# Nanobody design against a Pedobacter acyl carrier protein

The target was an acyl carrier protein from Pedobacter. The site was a largely hydrophobic patch formed by helices and an adjoining loop, bordered by acidic side chains.

Target sequence: MPELNNTEIIELLRAKIADHVKIEIDQVDPARNLDEIGLSSLQAVIISGELEDVLEVEIDPMIMFENKTINEVAEKIMQLTNG

Starting nanobody (VHH) sequence: QVQLQESGGGLVQPGGSLRLSCAASGSISSLLLTGWYRQPPGKQREWVATIIDEGLTVYADSVKGRFAISRDNAKNTVYLQMNDLKPEDTAVYYCNAKDDDGISWGQGTQVTVSS

Backbone model:
Amino acid sequence: MPELNNTEIIELLRAKIADHVKIEIDQVDPARNLDEIGLSSLQAVIISGELEDVLEVEIDPMIMFENKTINEVAEKIMQLTNG
Amino acid sequence: QVQLQESGGGLVQPGGSLRLSCAASGSISSLLLTGWYRQPPGKQREWVATIIDEGLTVYADSVKGRFAISRDNAKNTVYLQMNDLKPEDTAVYYCNAKDDDGISWGQGTQVTVSS
């Protein structure tokens, strides 16, 4: 089971978002509002499933809608992996 | 923002079935995601199942194969069919929905699985 720290989860999220939205990873600011990045609702659900596969933890598909930023999503994911 | 109301909860024996309904105020076809959650006694609310407008369904491992989420756009209703119920399924069940304005939650309906 991979055990990632907060920074690694943030970078994983940034990479997944950049790939799905087709932008450079340096354009994916972890403090920026996710609504402003151009991610569709379907893409957000797909990313949550990809994270679930990588991290081997159940992830609520609403996670990227319940949290404003990548930083907040990563914090929630840390709670799931630690709880 | 849509208003949601759950119904269909009750007392059932282990191995039994219940069908929960989540009625939406307004067109359900404008909802991007709808889902079911549950809060067992004295515990945090946990995710159960989600359906998106394309009919993609996903489930928590603890209910996979036993529960089925569906939606009926004509009735503006999301359902949770719960089969082979177990005492650990006892909880208040909530539905939620995501639209362009945000996430809306229902009031909850009690499900008790007890012999």

Every structure and outcome here was computed, and none rests on a binding measurement. Residues are numbered sequentially along each chain, not by an antibody scheme.

In the starting model, binder Leu33 in CDR1 lay against target Val45, Pro61, Met62 and Phe65. Binder Trp47, Thr50 and Val58 gathered around target Pro61, and binder Tyr37 hydrogen-bonded to target Asp60. From CDR3, Lys98 reached target Met62 and Phe65, while Ile103 met target Phe65 and Glu66. Each round mutated the working design, meaning the best nanobody so far, and was compared with it.

Round 1. The CDR3 mutation p.Lys98Asn was predicted to destabilize the complex. The lysine had rested against target Met62 and Phe65, whereas the variant could not be placed reliably on the target. Lysine has a long hydrocarbon stem beneath its charge, and the shorter, polar asparagine probably could not cover these nonpolar side chains. The starting sequence remained the working design.

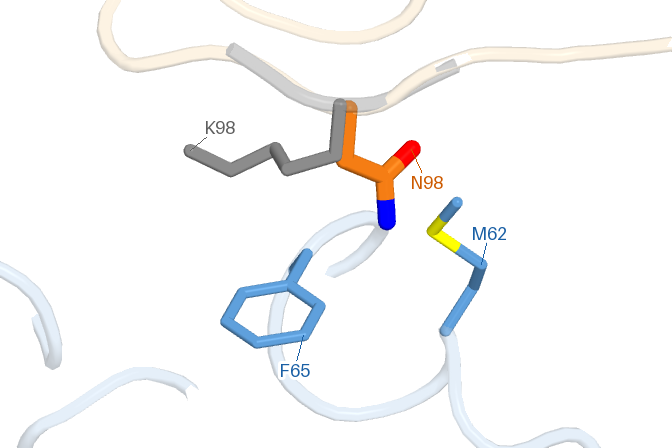
The p.Lys98Asn variant is laid onto the earlier pose, with the old side chain in gray, the new one in orange, and target Met62 and Phe65 in blue. Here and below, any dashes link polar atoms that lie close in one sampled model; some don't hold up in repeat predictions, and the text doesn't count them.

Round 2. With p.Val58Thr in CDR2, the nanobody scored above the working design. Valine had packed against target Pro61, while the similarly sized threonine only grazed target Val45 and Pro61. Contacts shifted toward CDR2: binder Ile52 and Leu56 gained target Leu42, and Leu56 also reached target Val45. Meanwhile, binder Leu32 lost its packing on target Ser41, and binder Leu33 lost target Val45 and Pro61. The benefit may have come from this rearrangement more than from the threonine's own contacts. The mutation was carried forward.

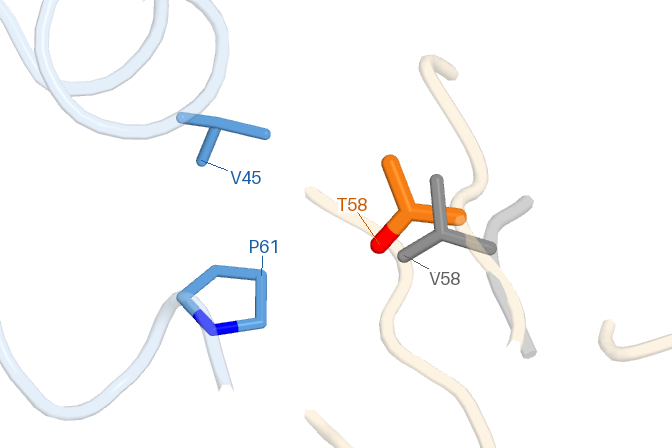
The p.Val58Thr mutation is shown with target Val45 and Pro61.

Round 3. The pair p.Ile52Phe and p.Asn96Asp scored far below the working design and was dropped. Binder Ile52 had packed against target Leu42, and binder Asn96 had lightly touched target Met62. The variant had no dependable pose. A rigid ring may have crowded the CDR2 contact, or the new carboxylate may have been repelled by the acidic target, but the two effects could not be separated.

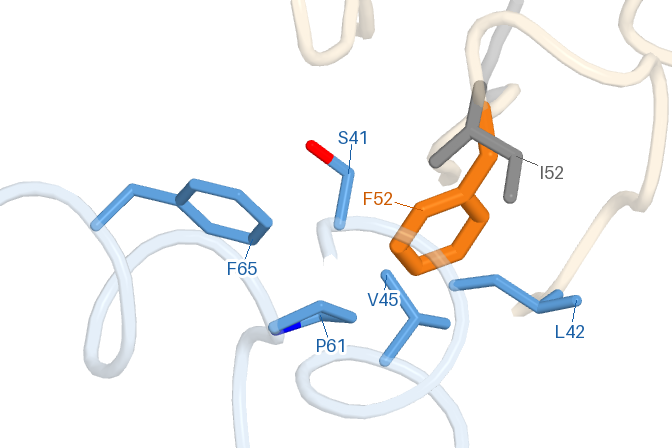
The p.Ile52Phe mutation is overlaid on the earlier pose beside target Ser41, Leu42, Val45, Pro61 and Phe65.

Round 4. Together, p.Leu31Ile and p.Leu33Met in CDR1 were predicted to stabilize the complex. Binder position 31 made no consistent target contact in either form. Met33 kept the leucine's contacts with target Met62 and Phe65 and added target Ser41 and Pro61. Binder Ile52, Asp61 and Ile103 gained packing on target Ser41, Glu58 and Phe65, respectively, although binder Leu56 left target Leu42. The longer, flexible methionine plausibly fitted the patch better, but a contribution from Ile31 could not be excluded. Both mutations were kept.

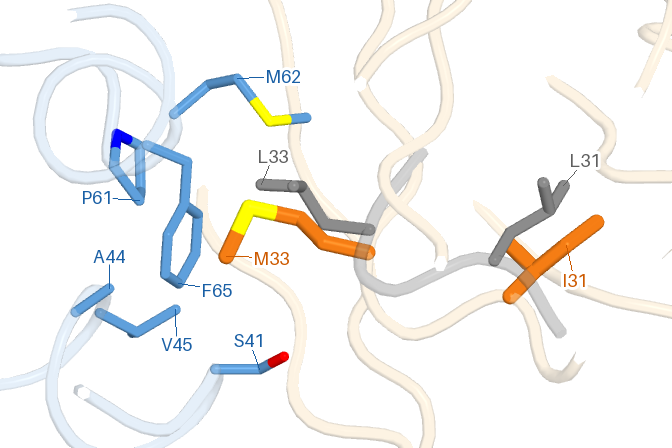
The p.Leu33Met and p.Leu31Ile mutations appear with target Ser41, Ala44, Val45, Pro61, Met62 and Phe65.

Round 5. Combining p.Leu32Glu with p.Ile52Thr left predicted stability about unchanged. Binder Leu32 had only brushed target Ser41, and Glu32 formed a backbone hydrogen bond with it. Binder Thr52 still packed against that serine but lacked the isoleucine's contact with target Leu42. A polar gain may have offset a hydrophobic loss. The working design stayed as it was.

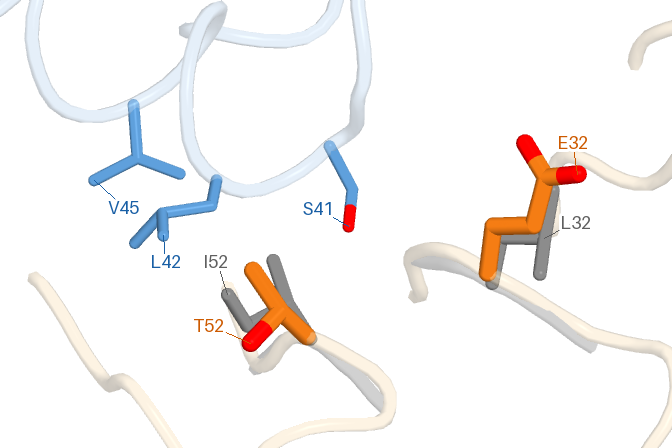
Target Ser41, Leu42 and Val45 are drawn with p.Ile52Thr and p.Leu32Glu.

Round 6. The p.Thr58Tyr variant scored below the working design. Tyrosine packed against target Val45, which threonine had only grazed, but binder Leu56 lost its own contact with that valine, and binder Asp61 stopped packing against target Glu58. The large ring seemed to displace a neighbour instead of adding to the interface. Thr58 was retained.

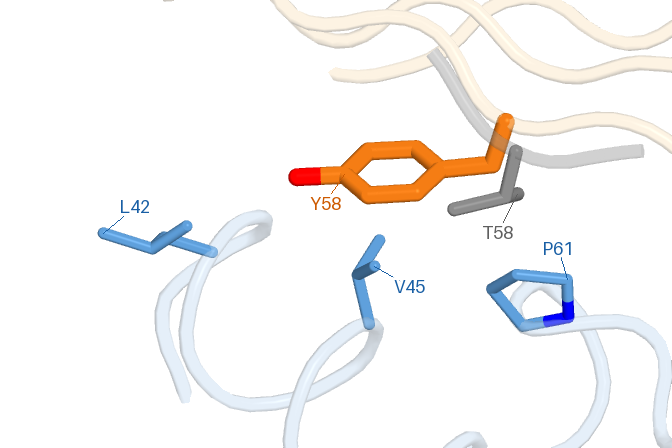
The p.Thr58Tyr mutation is shown beside target Leu42, Val45 and Pro61.

Round 7. The mutations p.Thr58Glu and p.Asn96Tyr were predicted to destabilize the complex severely. Both original residues had made only glancing contacts, binder Thr58 with target Val45 and Pro61, and binder Asn96 with target Met62 and Glu66. No reliable bound arrangement emerged for the variant. Negative charge beside a hydrophobic patch with an acidic rim was one possible cause, and excess bulk at binder position 96 was another. Neither mutation was kept.

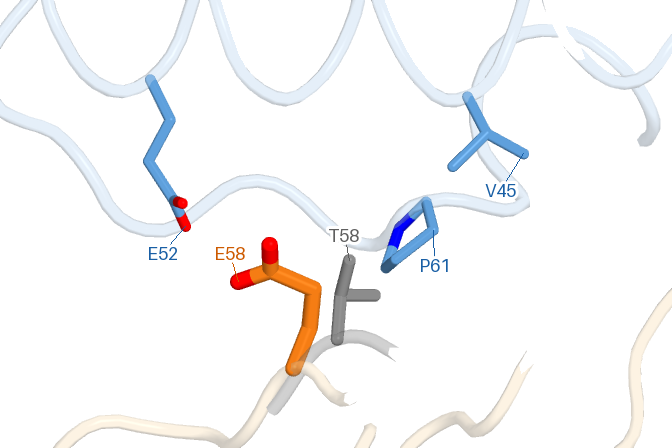
The p.Thr58Glu mutation appears with target Val45, Glu52 and Pro61.

Round 8. A variant carrying p.Leu32Phe and p.Glu54Met scored below the working design and was set aside. Both original side chains had merely skimmed target Ser41. Binder Phe32 now packed against target Ser41 and Phe65, and binder Met54 against target Leu42, but binder Ile103 lost target Phe65. The new ring may have competed with CDR3 for that residue. Added hydrophobic contact at the edge was not enough to improve the prediction.

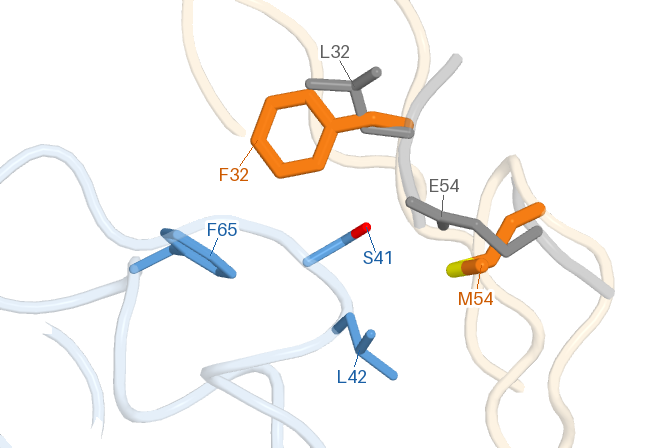
Target Ser41, Leu42 and Phe65 are shown with p.Leu32Phe and p.Glu54Met.

Round 9. On its own, p.Met33Tyr was predicted to destabilize the complex greatly. Tyrosine kept target Met62 and Phe65 but gave up target Ser41 and Pro61. Binder Thr50, Ile52 and Asp61 lost packing on target Pro61, Ser41 and Glu58, respectively, while binder Tyr37 gained target Met62 and binder Trp47 gained target Glu58. Such widespread changes suggested that the stiff ring could not fit where methionine had, and shifted the partners. Met33 stayed.

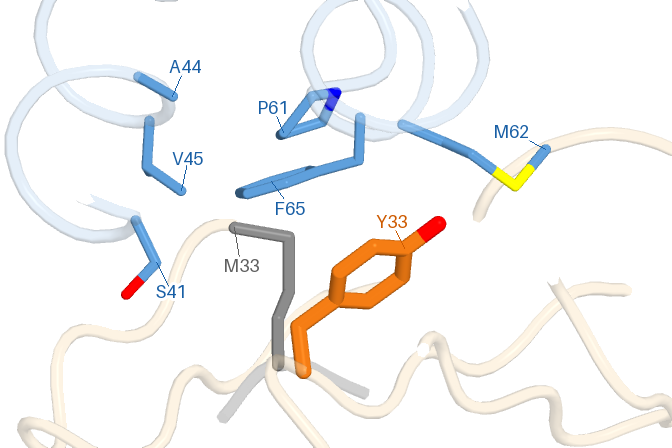
The p.Met33Tyr mutation is drawn among target Ser41, Ala44, Val45, Pro61, Met62 and Phe65.

Round 10. The CDR2 pair p.Thr50Pro and p.Ile52Thr scored far below the working design and was discarded. Binder Pro50 still met target Pro61, and binder Thr52 kept target Ser41 but not Leu42. Binder Met33 and Thr58 even gained packing on target Val45 and Pro61, respectively, so the contacts hardly explained the size of the drop. Since Thr52 had been tolerated in the round 5 pair, proline was the likelier cause: it lacks a backbone NH and could have disturbed the nanobody's strand.

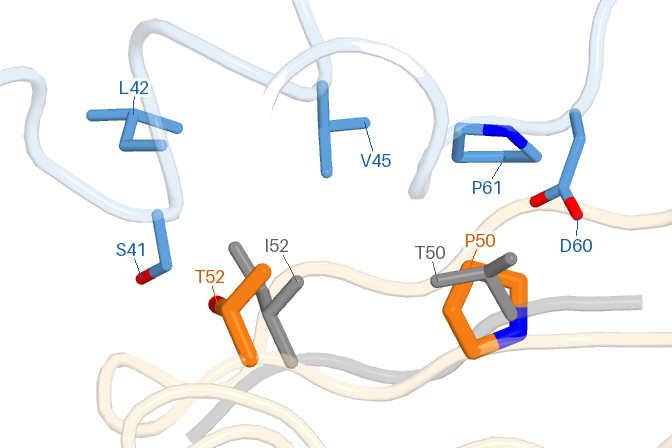
The p.Ile52Thr and p.Thr50Pro mutations appear beside target Ser41, Leu42, Val45, Asp60 and Pro61.

Round 11. Introducing p.Met33Leu with p.Ile103Pro was predicted to destabilize the complex sharply. Binder Met33 had covered target Ser41, Pro61, Met62 and Phe65, and binder Ile103 had covered target Met62, Phe65 and Glu66. The variant could not be positioned with confidence. Leu33 had supported a defined pose earlier, so distortion of CDR3 by proline was a reasonable suspect, perhaps compounded by losing methionine's reach. Both mutations were rejected.

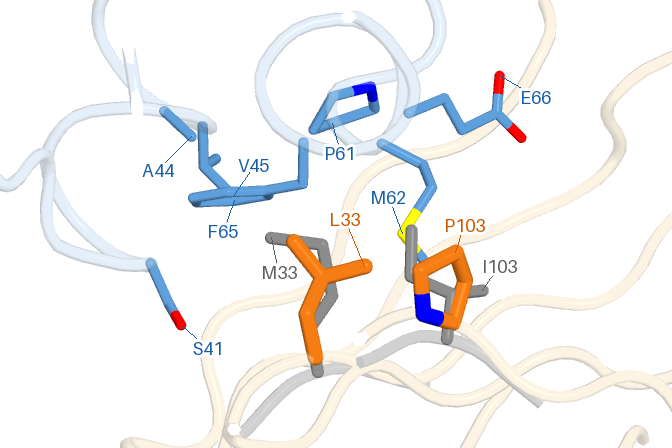
The p.Met33Leu and p.Ile103Pro mutations are shown with target residues including Ser41, Pro61, Met62, Phe65 and Glu66.

Round 12. With p.Thr50Ile and p.Ile103Val, the nanobody scored far below the working design, which stood unchanged. Binder Ile50 packed against target Pro61 as threonine had. Binder Val103 held target Met62 and Glu66 but lost Phe65. That loss may have mattered, or the larger isoleucine may have crowded the target proline, but these modest contact changes did not settle the cause.

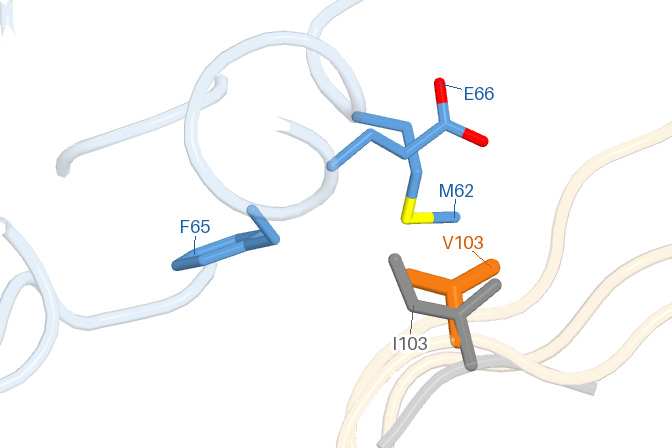
The p.Ile103Val mutation is shown with target Met62, Phe65 and Glu66.

Round 13. The combination of p.Leu32Glu and p.Ile103Val was predicted to stabilize the complex. Binder Glu32, like the leucine, only brushed target Ser41, and binder Val103 this time retained target Met62, Phe65 and Glu66. Binder Asn96 gained packing on target Met62, and binder Trp105 formed a hydrogen bond to target Glu66. One possible cost was that binder Asp61 came near the like-charged target Glu52. The smaller valine may have let its neighbours settle closer, although neither mutation was tested alone. Its success here also pointed toward Ile50 as the problem in round 12. Both mutations entered the working design.

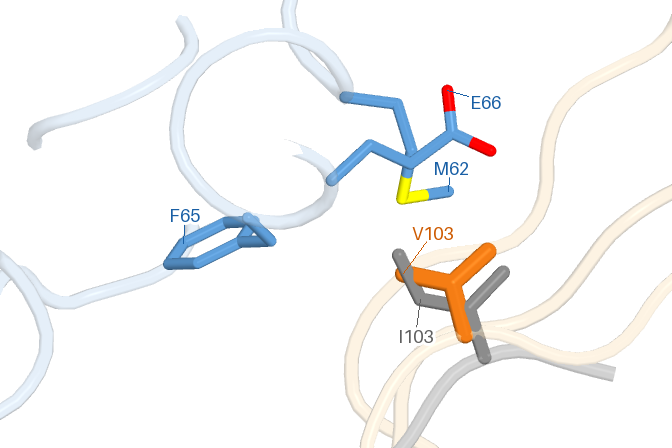
Target Met62, Phe65 and Glu66 are drawn around p.Ile103Val.

Round 14. The CDR3 mutations p.Ala97Tyr and p.Val103Leu scored below the working design and were not kept. Binder Ala97 had grazed target Met62, whereas tyrosine found no lasting target contact. Binder Leu103 kept target Met62 and Glu66 but lost Phe65. Binder Asn96 also lost its packing on target Met62, and binder Trp105 lost both its hydrogen bond and its packing with target Glu66. Added bulk at either position probably disturbed the fit of CDR3.

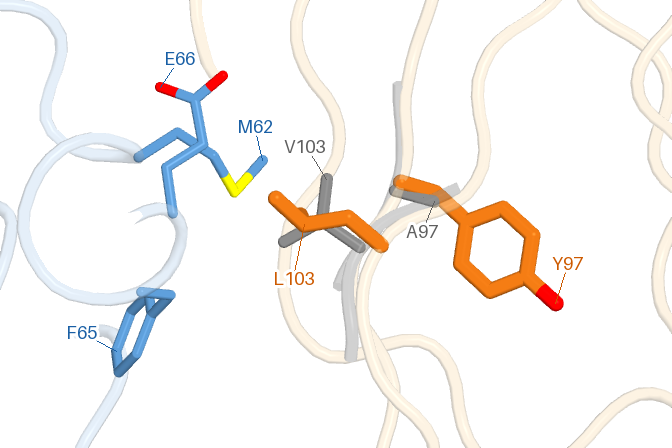
The p.Val103Leu and p.Ala97Tyr mutations appear with target Met62, Phe65 and Glu66.

Round 15. Pairing p.Ala97Trp with p.Val103Met was predicted to destabilize the complex strongly. Binder Trp97 made no consistent target contact, and binder Met103 reached target Met62 and Glu66 but not Phe65. Binder Asn96 again lost target Met62, and the hydrogen bond from binder Trp105 to target Glu66 disappeared. Binder Asp61 moved away from target Glu52, but any relief of repulsion was apparently outweighed by the poorer fit of the larger residues. The pair was dropped.

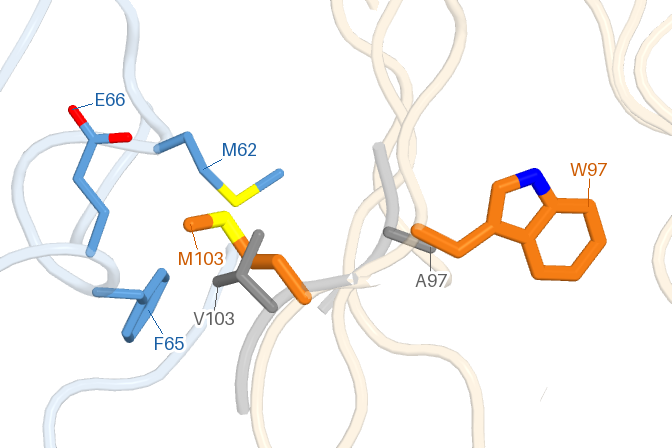
Target Met62, Phe65 and Glu66 are shown beside p.Val103Met and p.Ala97Trp.

Round 16. The variant with p.Lys98Ile and p.Val103Phe scored far below the working design and was rejected. Both positions kept their partners: target Met62 and Phe65 for binder Ile98, and those plus target Glu66 for binder Phe103. As in round 15, binder Asn96 lost its packing, binder Trp105 lost its hydrogen bond, and binder Asp61 drew away from target Glu52. The phenyl ring may have held neighbouring residues off the surface, and removing lysine's positive charge may have weakened the expected attraction to this acidic target.

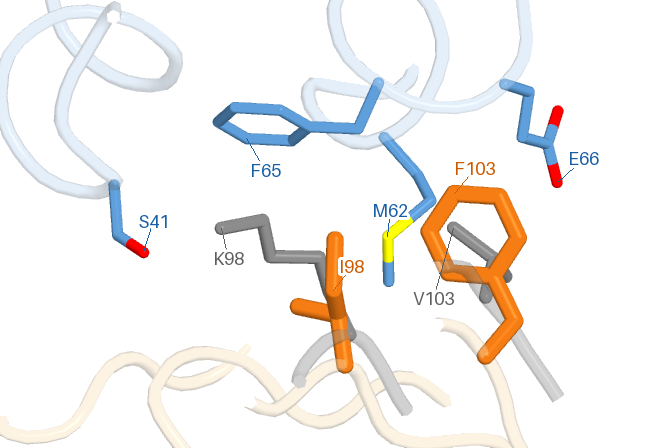
The p.Val103Phe and p.Lys98Ile mutations are drawn with target Ser41, Met62, Phe65 and Glu66.

The best design overall came from round 13 and carried p.Leu31Ile, p.Leu32Glu, p.Leu33Met, p.Val58Thr and p.Ile103Val. It scored far above the starting nanobody, and its interface was predicted with confidence.

Final nanobody sequence: QVQLQESGGGLVQPGGSLRLSCAASGSISSIEMTGWYRQPPGKQREWVATIIDEGLTTYADSVKGRFAISRDNAKNTVYLQMNDLKPEDTAVYYCNAKDDDGVSWGQGTQVTVSS

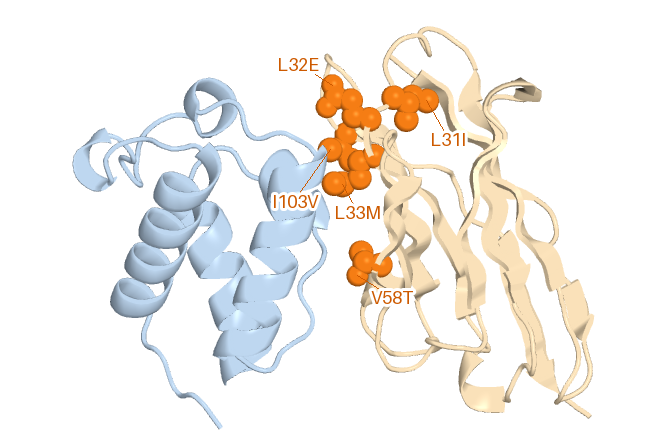
The whole final complex is shown with the target in pale blue, the binder in pale orange, and side chains that differ from the start as orange spheres.

The predictions favored a binder that covered target Pro61, Met62 and Phe65 with flexible or compact side chains. At binder position 33 this meant methionine, which spanned that patch and reached target Ser41. In CDR3 it meant the long stem of Lys98 and a small, branched Val103, with Asn96 against target Met62. In CDR2, a small Thr50 met target Pro61, the aliphatic Ile52 and Leu56 covered target Leu42 and Val45, and threonine was preferred at position 58. Framework aromatics engaged the acidic rim: binder Trp47 packed against target Asp60 and Pro61, while binder Tyr37 and Trp105 hydrogen-bonded to target Asp60 and Glu66, respectively.

The clearest things to avoid in the binder, each tested alone, were tyrosine at 33 or 58 and asparagine at 98. Paired mutations argued less directly against proline at 50 or 103, larger residues at 50, 52, 96, 97 or 103, and new acidic groups at 58 or 96. Throughout, the predictions favored side chains that left room for their neighbours to reach the target over bulky ones that only added contacts of their own.